Client: My target is a CoA pyrophosphatase from Chloroflexota: MDVSLTAVRQALTLPDFDVHSAWARMIPQSRRMRRPIEKPGNARQAGVLVLLYHHAGELTFVLTRRTDTLSSHSGQISLPGGRHEPQDDTTQETALREACEEIGICTVLDVLGSLTPLYVNVSDFEVTPYVAYTADRPAFNIDPVEVAYVIEMPVRLLLDDTIKDREQWNLHGYDLDVPFYRYGEHVIWGATAIMLSEFEGRLRTVMNTPT

The starting design is a 67-residue minibinder: RRKFTVDASSKEGIPDAAEFARQAVEKHFGVDVPPGSVVELDLSDEEIEDFIDFAADYMASQFFANR

A model of the two together, with the target as the first chain:
């Protein structure tokens, strides 16, 4: 089922979208009922970018495989983006600056809207995803300090339930249930998957595709 | 109280699950957990459940390794 730019524009303007149900599909679960996590008023801010373009005849977006960092040797799959810096007036500027720095997308983009800011309590970040469009496939110029490689994923695959799965971690008889998207050899999980689950849910709502 | 064991071996699906579990243990308990190791901690059932809840939140919180 191909996803049109018109569907994306409609998805981003839905009133009263149940984002918490959409997030819940990709939030890792423990077996114990937990209290809702309150966002502090001074959470650190970050911006990420869902950049849409046409590639091979369909709407596509780009993810990055992160270069190894201090805390990880295998790098995560994430949207282009990073933390707010003083030179950024908004988290939208953060998202655009980081895409330019990380993968060389420095041209003016058509920002279509944003997804719901996601509070991630362990790192104390509020992450705002911005959805933008450019007509032609970008010429990526990767900063190898930040990014190992780019991953170009068709938007329609977000609506394909066959690429979604869950892995159960057994930690001394206690289960942790971890949902993810699979795209070829790539596994997308955590905050990135949670944000993409909102985008998916919005698209399903406007395209009348049940979840 | 029970011995809580962390198996840092990777499994199917999430390629870095073992590394992430290792980091979660280090961050929550403040202990050193070498890669590929088995770590035993003497924990109550409540302490174990608190860790499992933390691990779920820690996984949900990951979107960048730095910045």
């Amino acid at each position: 089922m191909d996803v049109s730019l018109t569907a994306v524009r409609q998805a981003l303007t839905l009133p009263d979208f149940d984002v918490h149900s959409a997030w819940a599909r990709m939030i890792p679960q423990s077996r114990r009922m937990r209290r809702p996590i309150e966002k502090p008023g001074n959470a650190r801010q970050a911006g990420v970018l869902v950049l849409l373009y046409h590639h091979a005849g369909e709407l596509t977006f780009v993810l990055t495989r992160r270069t190894d960092t201090l805390s990880s040797h295998s790098g995560q799959i994430s949207l282009p983006g990073g933390r707010h810096e003083p030179q950024d007036d908004t988290t939208q500027e953060t998202a655009l600056r980081e895409a330019c720095e990380e993968i060389g997308i420095c041209t003016v983009l058509d920002v279509l809207g944003s997804l719901t800011p996601l509070y991630v309590n362990v790192s104390d970040f509020e992450v705002t995803p911005y959805v933008a469009y450019t007509a032609d496939r970008p010429a990526f110029n990767i900063d190898p300090v930040e990014v190992a490689y780019v991953i170009e994923m068709p938007v329609r695959l977000l609506l394909d339930d066959t690429i979604k799965d869950r892995e159960q971690w057994n930690l001394h008889g206690y289960d942790l249930d971890v949902p993810f998207y699979r795209y070829g050899e790539h596994v997308i999980w955590g905050a990135t998957a949670i944000m993409l689950s909102e985008f998916e849910g919005r698209l399903r709502t406007v395209m009348n595709t049940p979840t | 109280r029970r011995k809580f064991t962390v198996d840092a071996s990777s499994k199917e699906g999430i390629p870095d699950a073992a590394e992430f579990a290792r980091q979660a243990v280090e961050k929550h308990f403040g202990v050193d957990v070498p890669p590929g190791s088995v770590v035993e901690l003497d924990l109550s059932d409540e302490e174990i459940e608190d860790f499992i809840d933390f691990a779920a939140d820690y996984m949900a919180s990951q979107f960048f390794a730095n910045r």

How does it sit?

Consultant: All the structures and outcomes here are computed predictions, not measurements. The binder's second helix supplies much of the interface. Its acidic residues pair with the target's Arg31, Arg32 and Arg34, while its Phe54 and Tyr58 rest on target Val122. The first helix lies by the target's Trp169 and Trp189. In the binder's tail, Phe63 reaches target Val120 and Phe125, and at the other end of the chain, Phe4 meets target Leu171 and His172.

Client: What happens with Ala17 to Phe and Ala21 to Phe, both in the first helix?

Consultant: This variant is predicted to bind more tightly. Ala17 touches only target Trp169, which Ala21 just grazes. Phe17 spreads across the target's Glu167, Trp169, Val178, Phe180, Val187 and Trp189, and Phe21 meets Trp169 and Leu171. The rings probably cover a largely hydrophobic surface that alanine leaves open, though neither can be credited alone. Both carry forward.

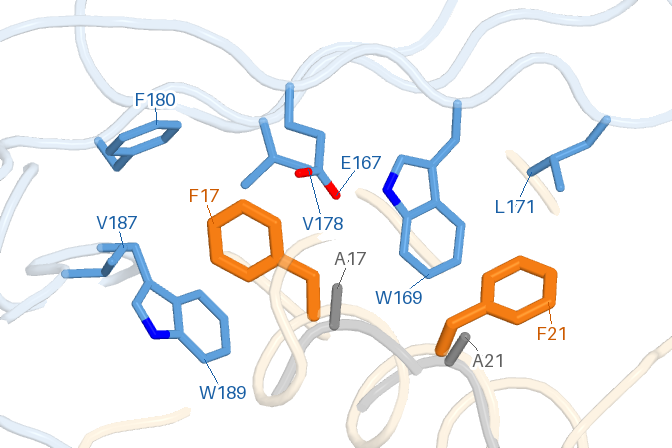
Ala17 to Phe and Ala21 to Phe near target Trp169, Leu171 and Trp189, with old side chains gray, new ones orange and target residues blue. The close-ups each come from a single predicted structure, whose polar contacts are dashed; some don't hold up in repeat predictions, and the text doesn't count them.

Client: And Phe63 to Pro, in the tail?

Consultant: Predicted affinity is higher, and this becomes the best design so far. Phe63 lies against the target's Ala46, Val120, Val127 and Ala191, whereas proline meets Gln76 and Ser78. Binder Phe64 trades contact with target Gly81 and Gly82 for Phe125 and a backbone hydrogen bond to Ser123, while binder Tyr58 leaves target Val122. Proline restricts the backbone, so it may favor a tail shape that seats Phe64 better.

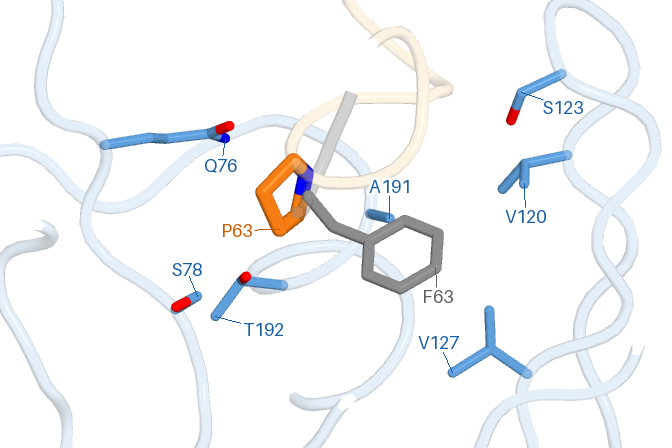
Phe63 to Pro, with target Gln76, Ser78, Val120 and Ser123.

Client: How about Phe4 to Asn, in the first strand?

Consultant: It is predicted to bind more weakly, so Phe4 stays. Asparagine still touches target His172 and adds a hydrogen bond to it, while contact with target Leu171 passes from binder Phe21 to Ile48 and Phe51. The new bond probably fails to repay the loss of a broad ring against the histidine.

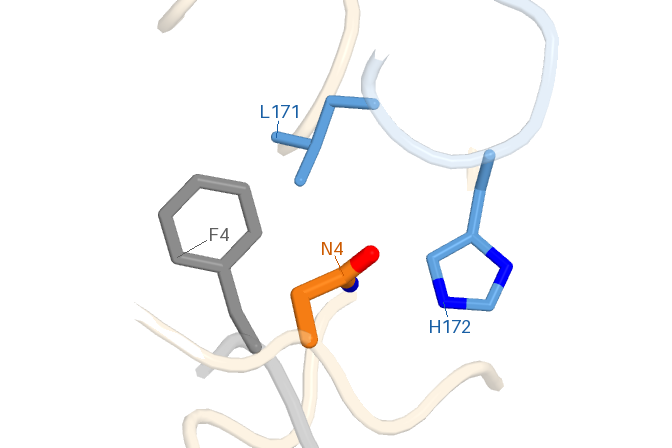
Phe4 to Asn beside target Leu171 and His172.

Client: What do Ile14 to Leu and Phe17 to Ile do together?

Consultant: They lower predicted affinity, and neither is kept. In the loop before the first helix, Leu14 retains isoleucine's packing but loses the backbone hydrogen bond to target Glu167. Ile17 holds the target's Trp169, Val178 and Trp189 but falls short of Glu167, Phe180 and Val187. Either loss could matter, and this variant cannot separate them.

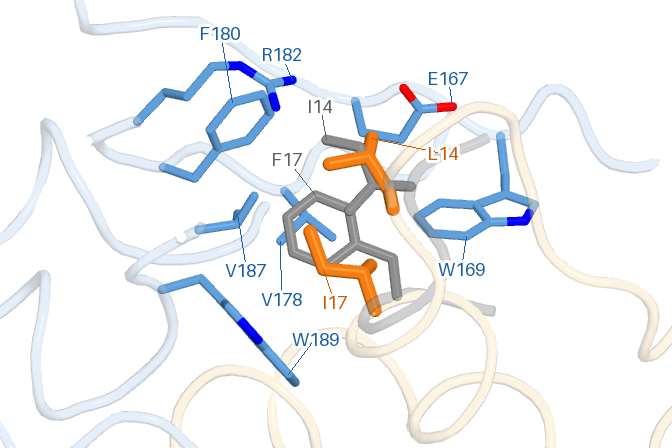
Ile14 to Leu and Phe17 to Ile, with target Glu167, Trp169, Phe180 and Trp189.

Client: And Ala18 to Lys with Glu49 to Asp, one in each helix?

Consultant: Predicted binding is about the same, so the best design so far stands. Lys18 leans on target Trp169, which alanine hardly reaches. Asp49 stays against the target's Arg32 and Tyr174, with the salt bridge moving from Arg32 to Arg31. That looks like an exchange of similar charge pairs.

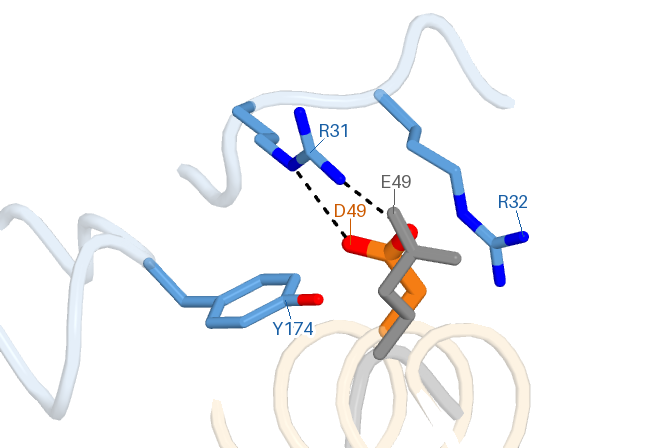
Glu49 to Asp among target Arg31, Arg32 and Tyr174.

Client: What about Phe20 to Ala, in the first helix?

Consultant: Tighter binding is predicted, and Ala20 joins the best design so far. Phe20 contacts the target's Gln76 and Trp189, and alanine keeps only Trp189. Elsewhere, binder Pro35 gains target His73, binder Tyr58 returns to target Val122, and binder Met59 shifts from target Val178 to Leu176. The ring may crowd this spot, so that removing it lets other parts settle.

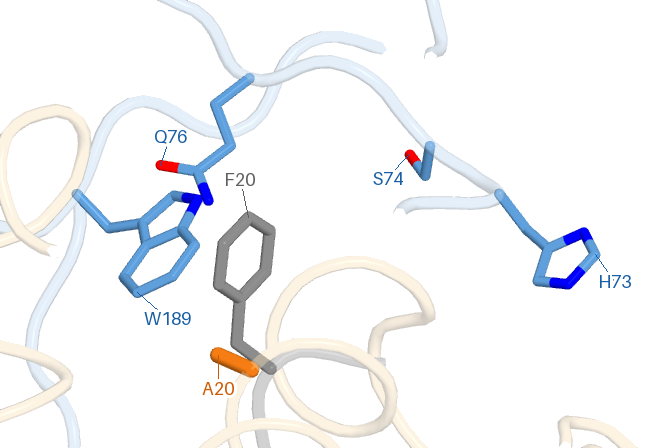
Phe20 to Ala, with target His73, Ser74, Gln76 and Trp189.

Client: In the same helix, how do Asp16 to Glu and Gln23 to Met fare?

Consultant: Predicted affinity is essentially unchanged, and neither carries forward. Glu16 still rests on target Trp189 but lacks aspartate's hydrogen bond to it and its salt bridge with target Arg65. Gln23 only brushes target Ser72, and Met23 finds no lasting partner. The polar bonds of Asp16 seem dispensable, unless the methionine somehow compensates.

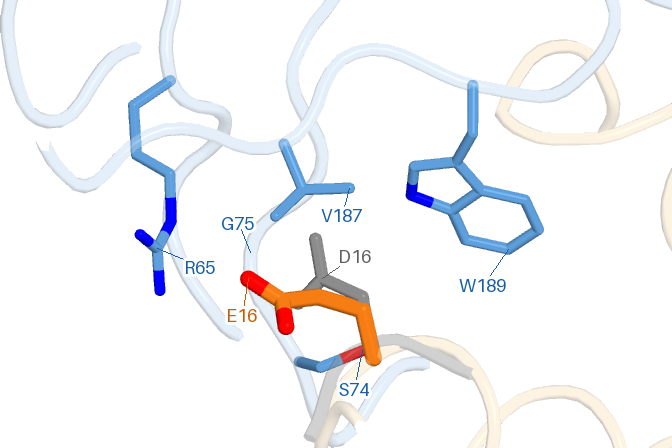
Asp16 to Glu near target Arg65, Ser74 and Trp189.

Client: And Glu19 to Asp, nearby?

Consultant: It is predicted to bind about as tightly, so Glu19 remains. Glutamate skims the target's Ser72 and His73, while the shorter aspartate forms a hydrogen bond to Ser72. Such a bond competes with water, which may explain why it adds little.

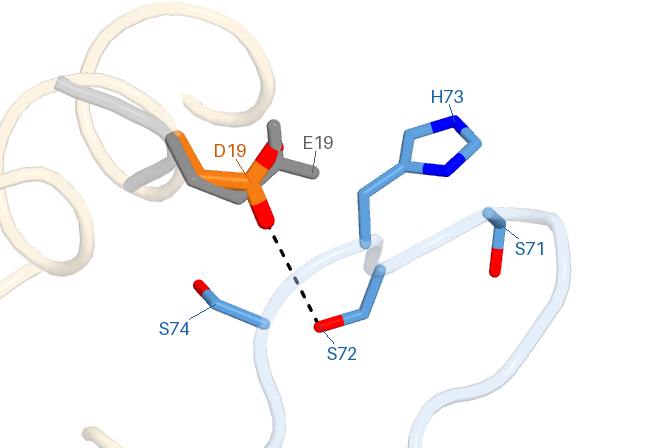
Glu19 to Asp beside target Ser71, Ser72, His73 and Ser74.

Client: What does Phe17 to Ile do by itself?

Consultant: It leaves predicted affinity level, and Phe17 is retained. Isoleucine again keeps the target's Trp169, Val178 and Trp189 while giving up Glu167, Phe180 and Val187. Neighbors may make up the difference, as binder Ala18 gains target Trp169 and binder Phe21 gains target Leu176. This points to Leu14 as the liability in the earlier pair, though that variant also has Phe20, so the comparison is imperfect.

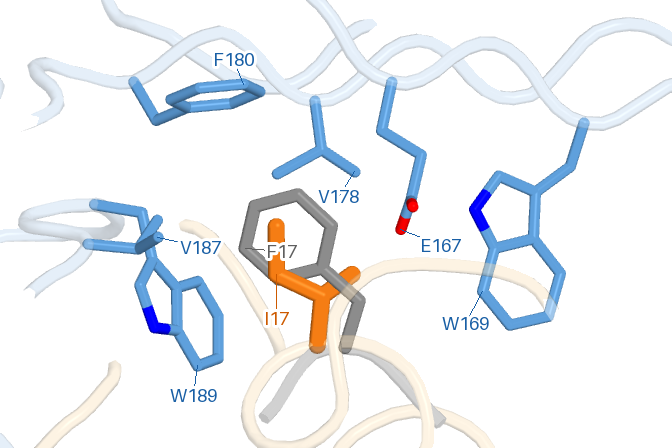
Phe17 to Ile, with target Trp169, Val178, Phe180 and Trp189.

Client: One residue along, what about Ala18 to Val?

Consultant: No real change in binding is predicted, so Ala18 stays. Valine turns a glancing touch on target Trp169 into fuller contact. Binder Phe17 and Phe21 already lie on that tryptophan, perhaps leaving little to gain.

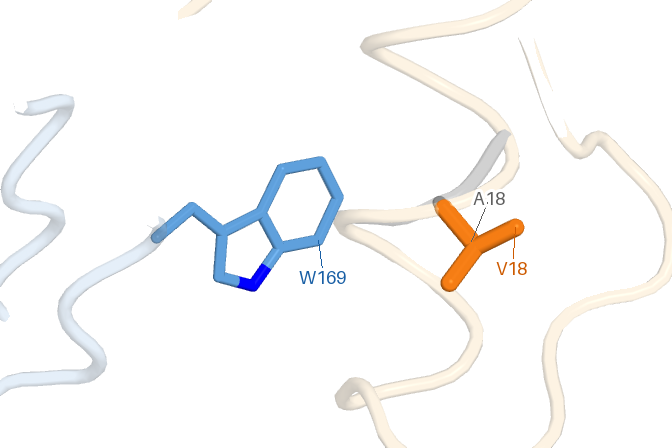
Ala18 to Val next to target Trp169.

Client: And Asp57 to Ser, in the second helix?

Consultant: Predicted affinity holds steady, and the mutation is set aside. Aspartate lies against target Asn121 and hydrogen bonds to it, whereas serine only grazes the target's Met33, Asn121 and Val122. Binder Phe64 picks up target Ala191. The lost bond seems to be either minor or easily offset.

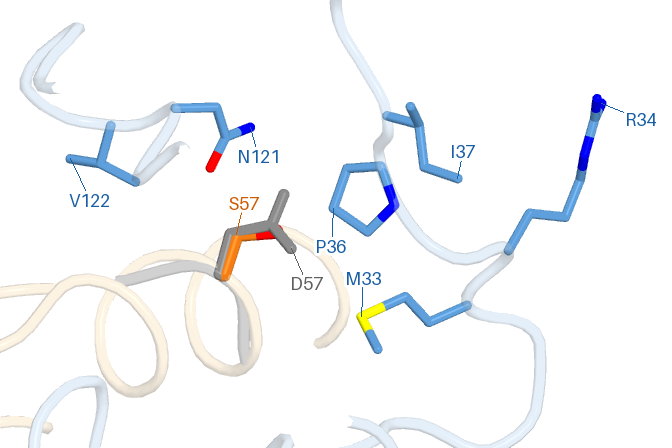
Asp57 to Ser, with target Met33, Arg34, Asn121 and Val122.

Client: What about Tyr58 to Ser, next door?

Consultant: This variant is predicted to bind far more weakly, so Tyr58 stays. Like tyrosine, serine touches target Val122, and it adds a backbone hydrogen bond to target Asn121. However, binder Phe64 loses its bond to target Ser123, and binder Pro35 leaves target His73. The local contacts do not explain so large a drop. The ring may help support the helix and tail.

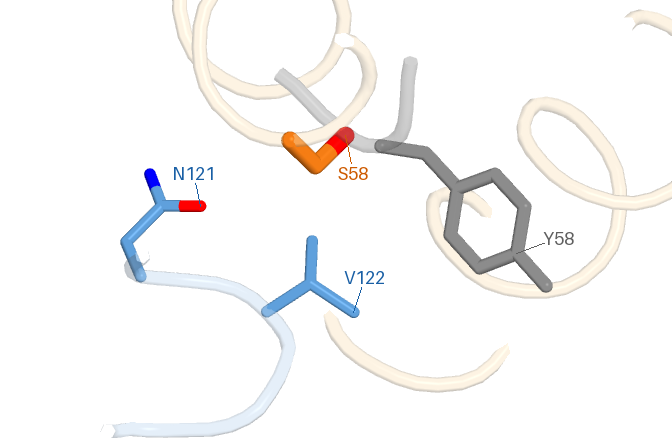
Tyr58 to Ser beside target Asn121 and Val122.

Client: How does Gln62 to Met do, just past that helix?

Consultant: About equally well in predicted affinity, so Gln62 is kept. Methionine gives up the hydrogen bond to target Gln76, but preserves packing with the target's Gln76 and Trp189 and adds His73. The bond between its backbone and that of target Ala191 survives. Similar length may matter more here than a polar tip.

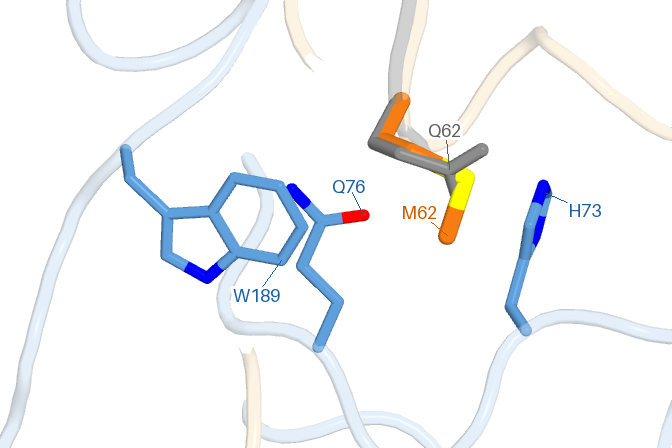
Gln62 to Met among target His73, Gln76 and Trp189.

Client: And Phe17 to Asn combined with Tyr58 to Arg?

Consultant: Predicted affinity is far lower, and neither is adopted. The variant has no reliable modelled placement, so its contacts cannot be described. It puts a polar amide where Phe17 covers the hydrophobic surface around target Trp169, and a charge where Tyr58 meets target Val122. Both are plausible mismatches, but their shares are unknown.

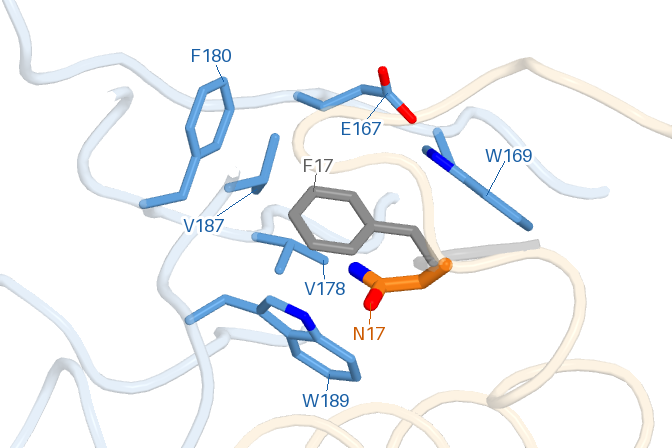
Phe17 to Asn, laid onto the earlier design's pose, with target Trp169, Val178, Phe180 and Trp189.

Client: What does Tyr58 to Thr give?

Consultant: Weaker predicted binding than the best design so far, which keeps its tyrosine. Threonine scarcely reaches target Val122, and binder Pro35 loses target His73. Serine stays in contact with the valine yet fares worse, so that contact alone cannot explain the results. Both replacements lack the large ring, which is the likelier common cause.

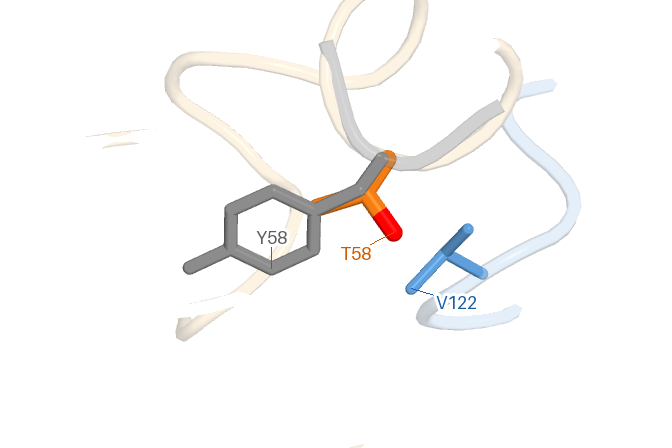
Tyr58 to Thr next to target Val122.

Client: How about Glu19 to Gln with Glu49 to Met?

Consultant: The pair is predicted to bind much the same and is not carried forward. Gln19 exchanges glutamate's faint contacts for a hydrogen bond to the backbone of target Ser74. Met49 lies on the target's Arg32 and Tyr174, just as Glu49 does in the best design so far. This suggests that position 49 can manage without a charge.

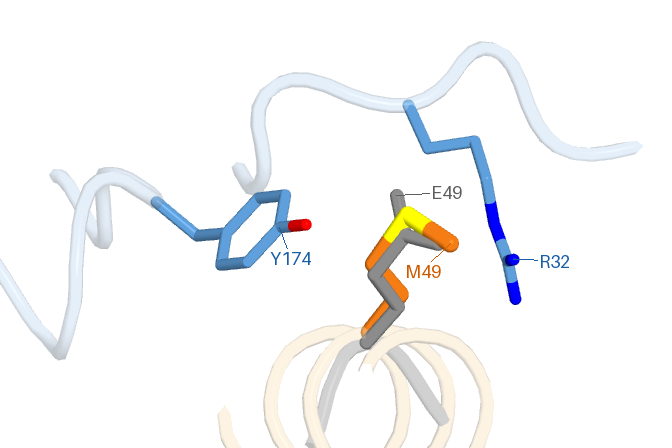
Glu49 to Met, with target Arg32 and Tyr174.

Client: And Ala55 to Thr, in the second helix?

Consultant: Predicted affinity hardly moves, so Ala55 remains. Threonine settles against target Leu176, which alanine only skims. Binder Met59 regains target Val178, while binder Pro35 parts from target His73. These small changes may simply balance.

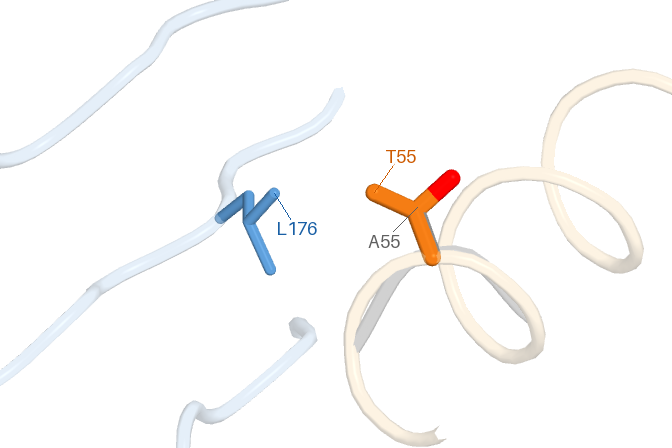
Ala55 to Thr beside target Leu176.

Client: Which design is best overall?

Consultant: The one with Ala17 to Phe, Phe20 to Ala, Ala21 to Phe and Phe63 to Pro. It is predicted to bind far more tightly than the start, and its interface is modelled with confidence. Its sequence is: RRKFTVDASSKEGIPDFAEAFRQAVEKHFGVDVPPGSVVELDLSDEEIEDFIDFAADYMASQPFANR

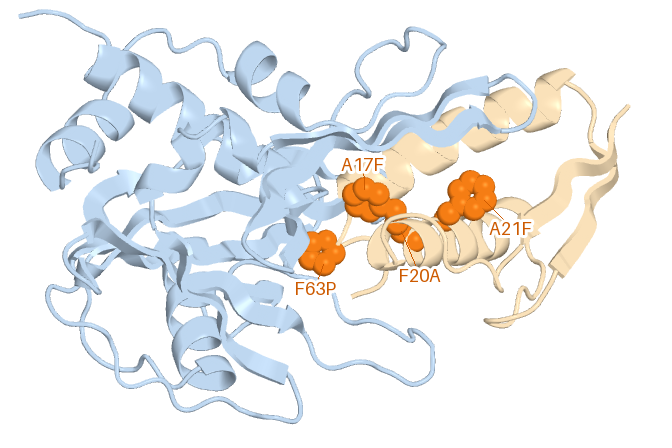
The whole final complex, with the target pale blue, the binder pale orange and side chains that differ from the start as orange spheres.

Client: So what does this target want from a binder?

Consultant: The predictions favor hydrophobic cover of the target's strands around Trp169 and Trp189. Phenylalanines at binder positions 17 and 21 supply it, with isoleucine tolerated at 17, while position 20 does better with alanine than phenylalanine. They also favor tyrosine at 58 beside target Val122, proline at 63 to go with Phe64 against target Phe125, phenylalanine at 4 by target His172, and probably isoleucine at 14.

In the modelled complex, binder Asp50 and Asp53 pair with target Arg32, binder Met59 rests on target Trp189, and the backbone at binder positions 60 and 62 bonds to target Ala191, though no variant isolates the worth of these contacts.

The predictions argue against small polar residues at 58, asparagine at 4, and asparagine at 17 combined with arginine at 58. The mutations at binder positions 16, 18, 19, 23, 49, 55, 57 and 62 leave predicted affinity about level, so an extra hydrogen bond or small contact there offers little by itself.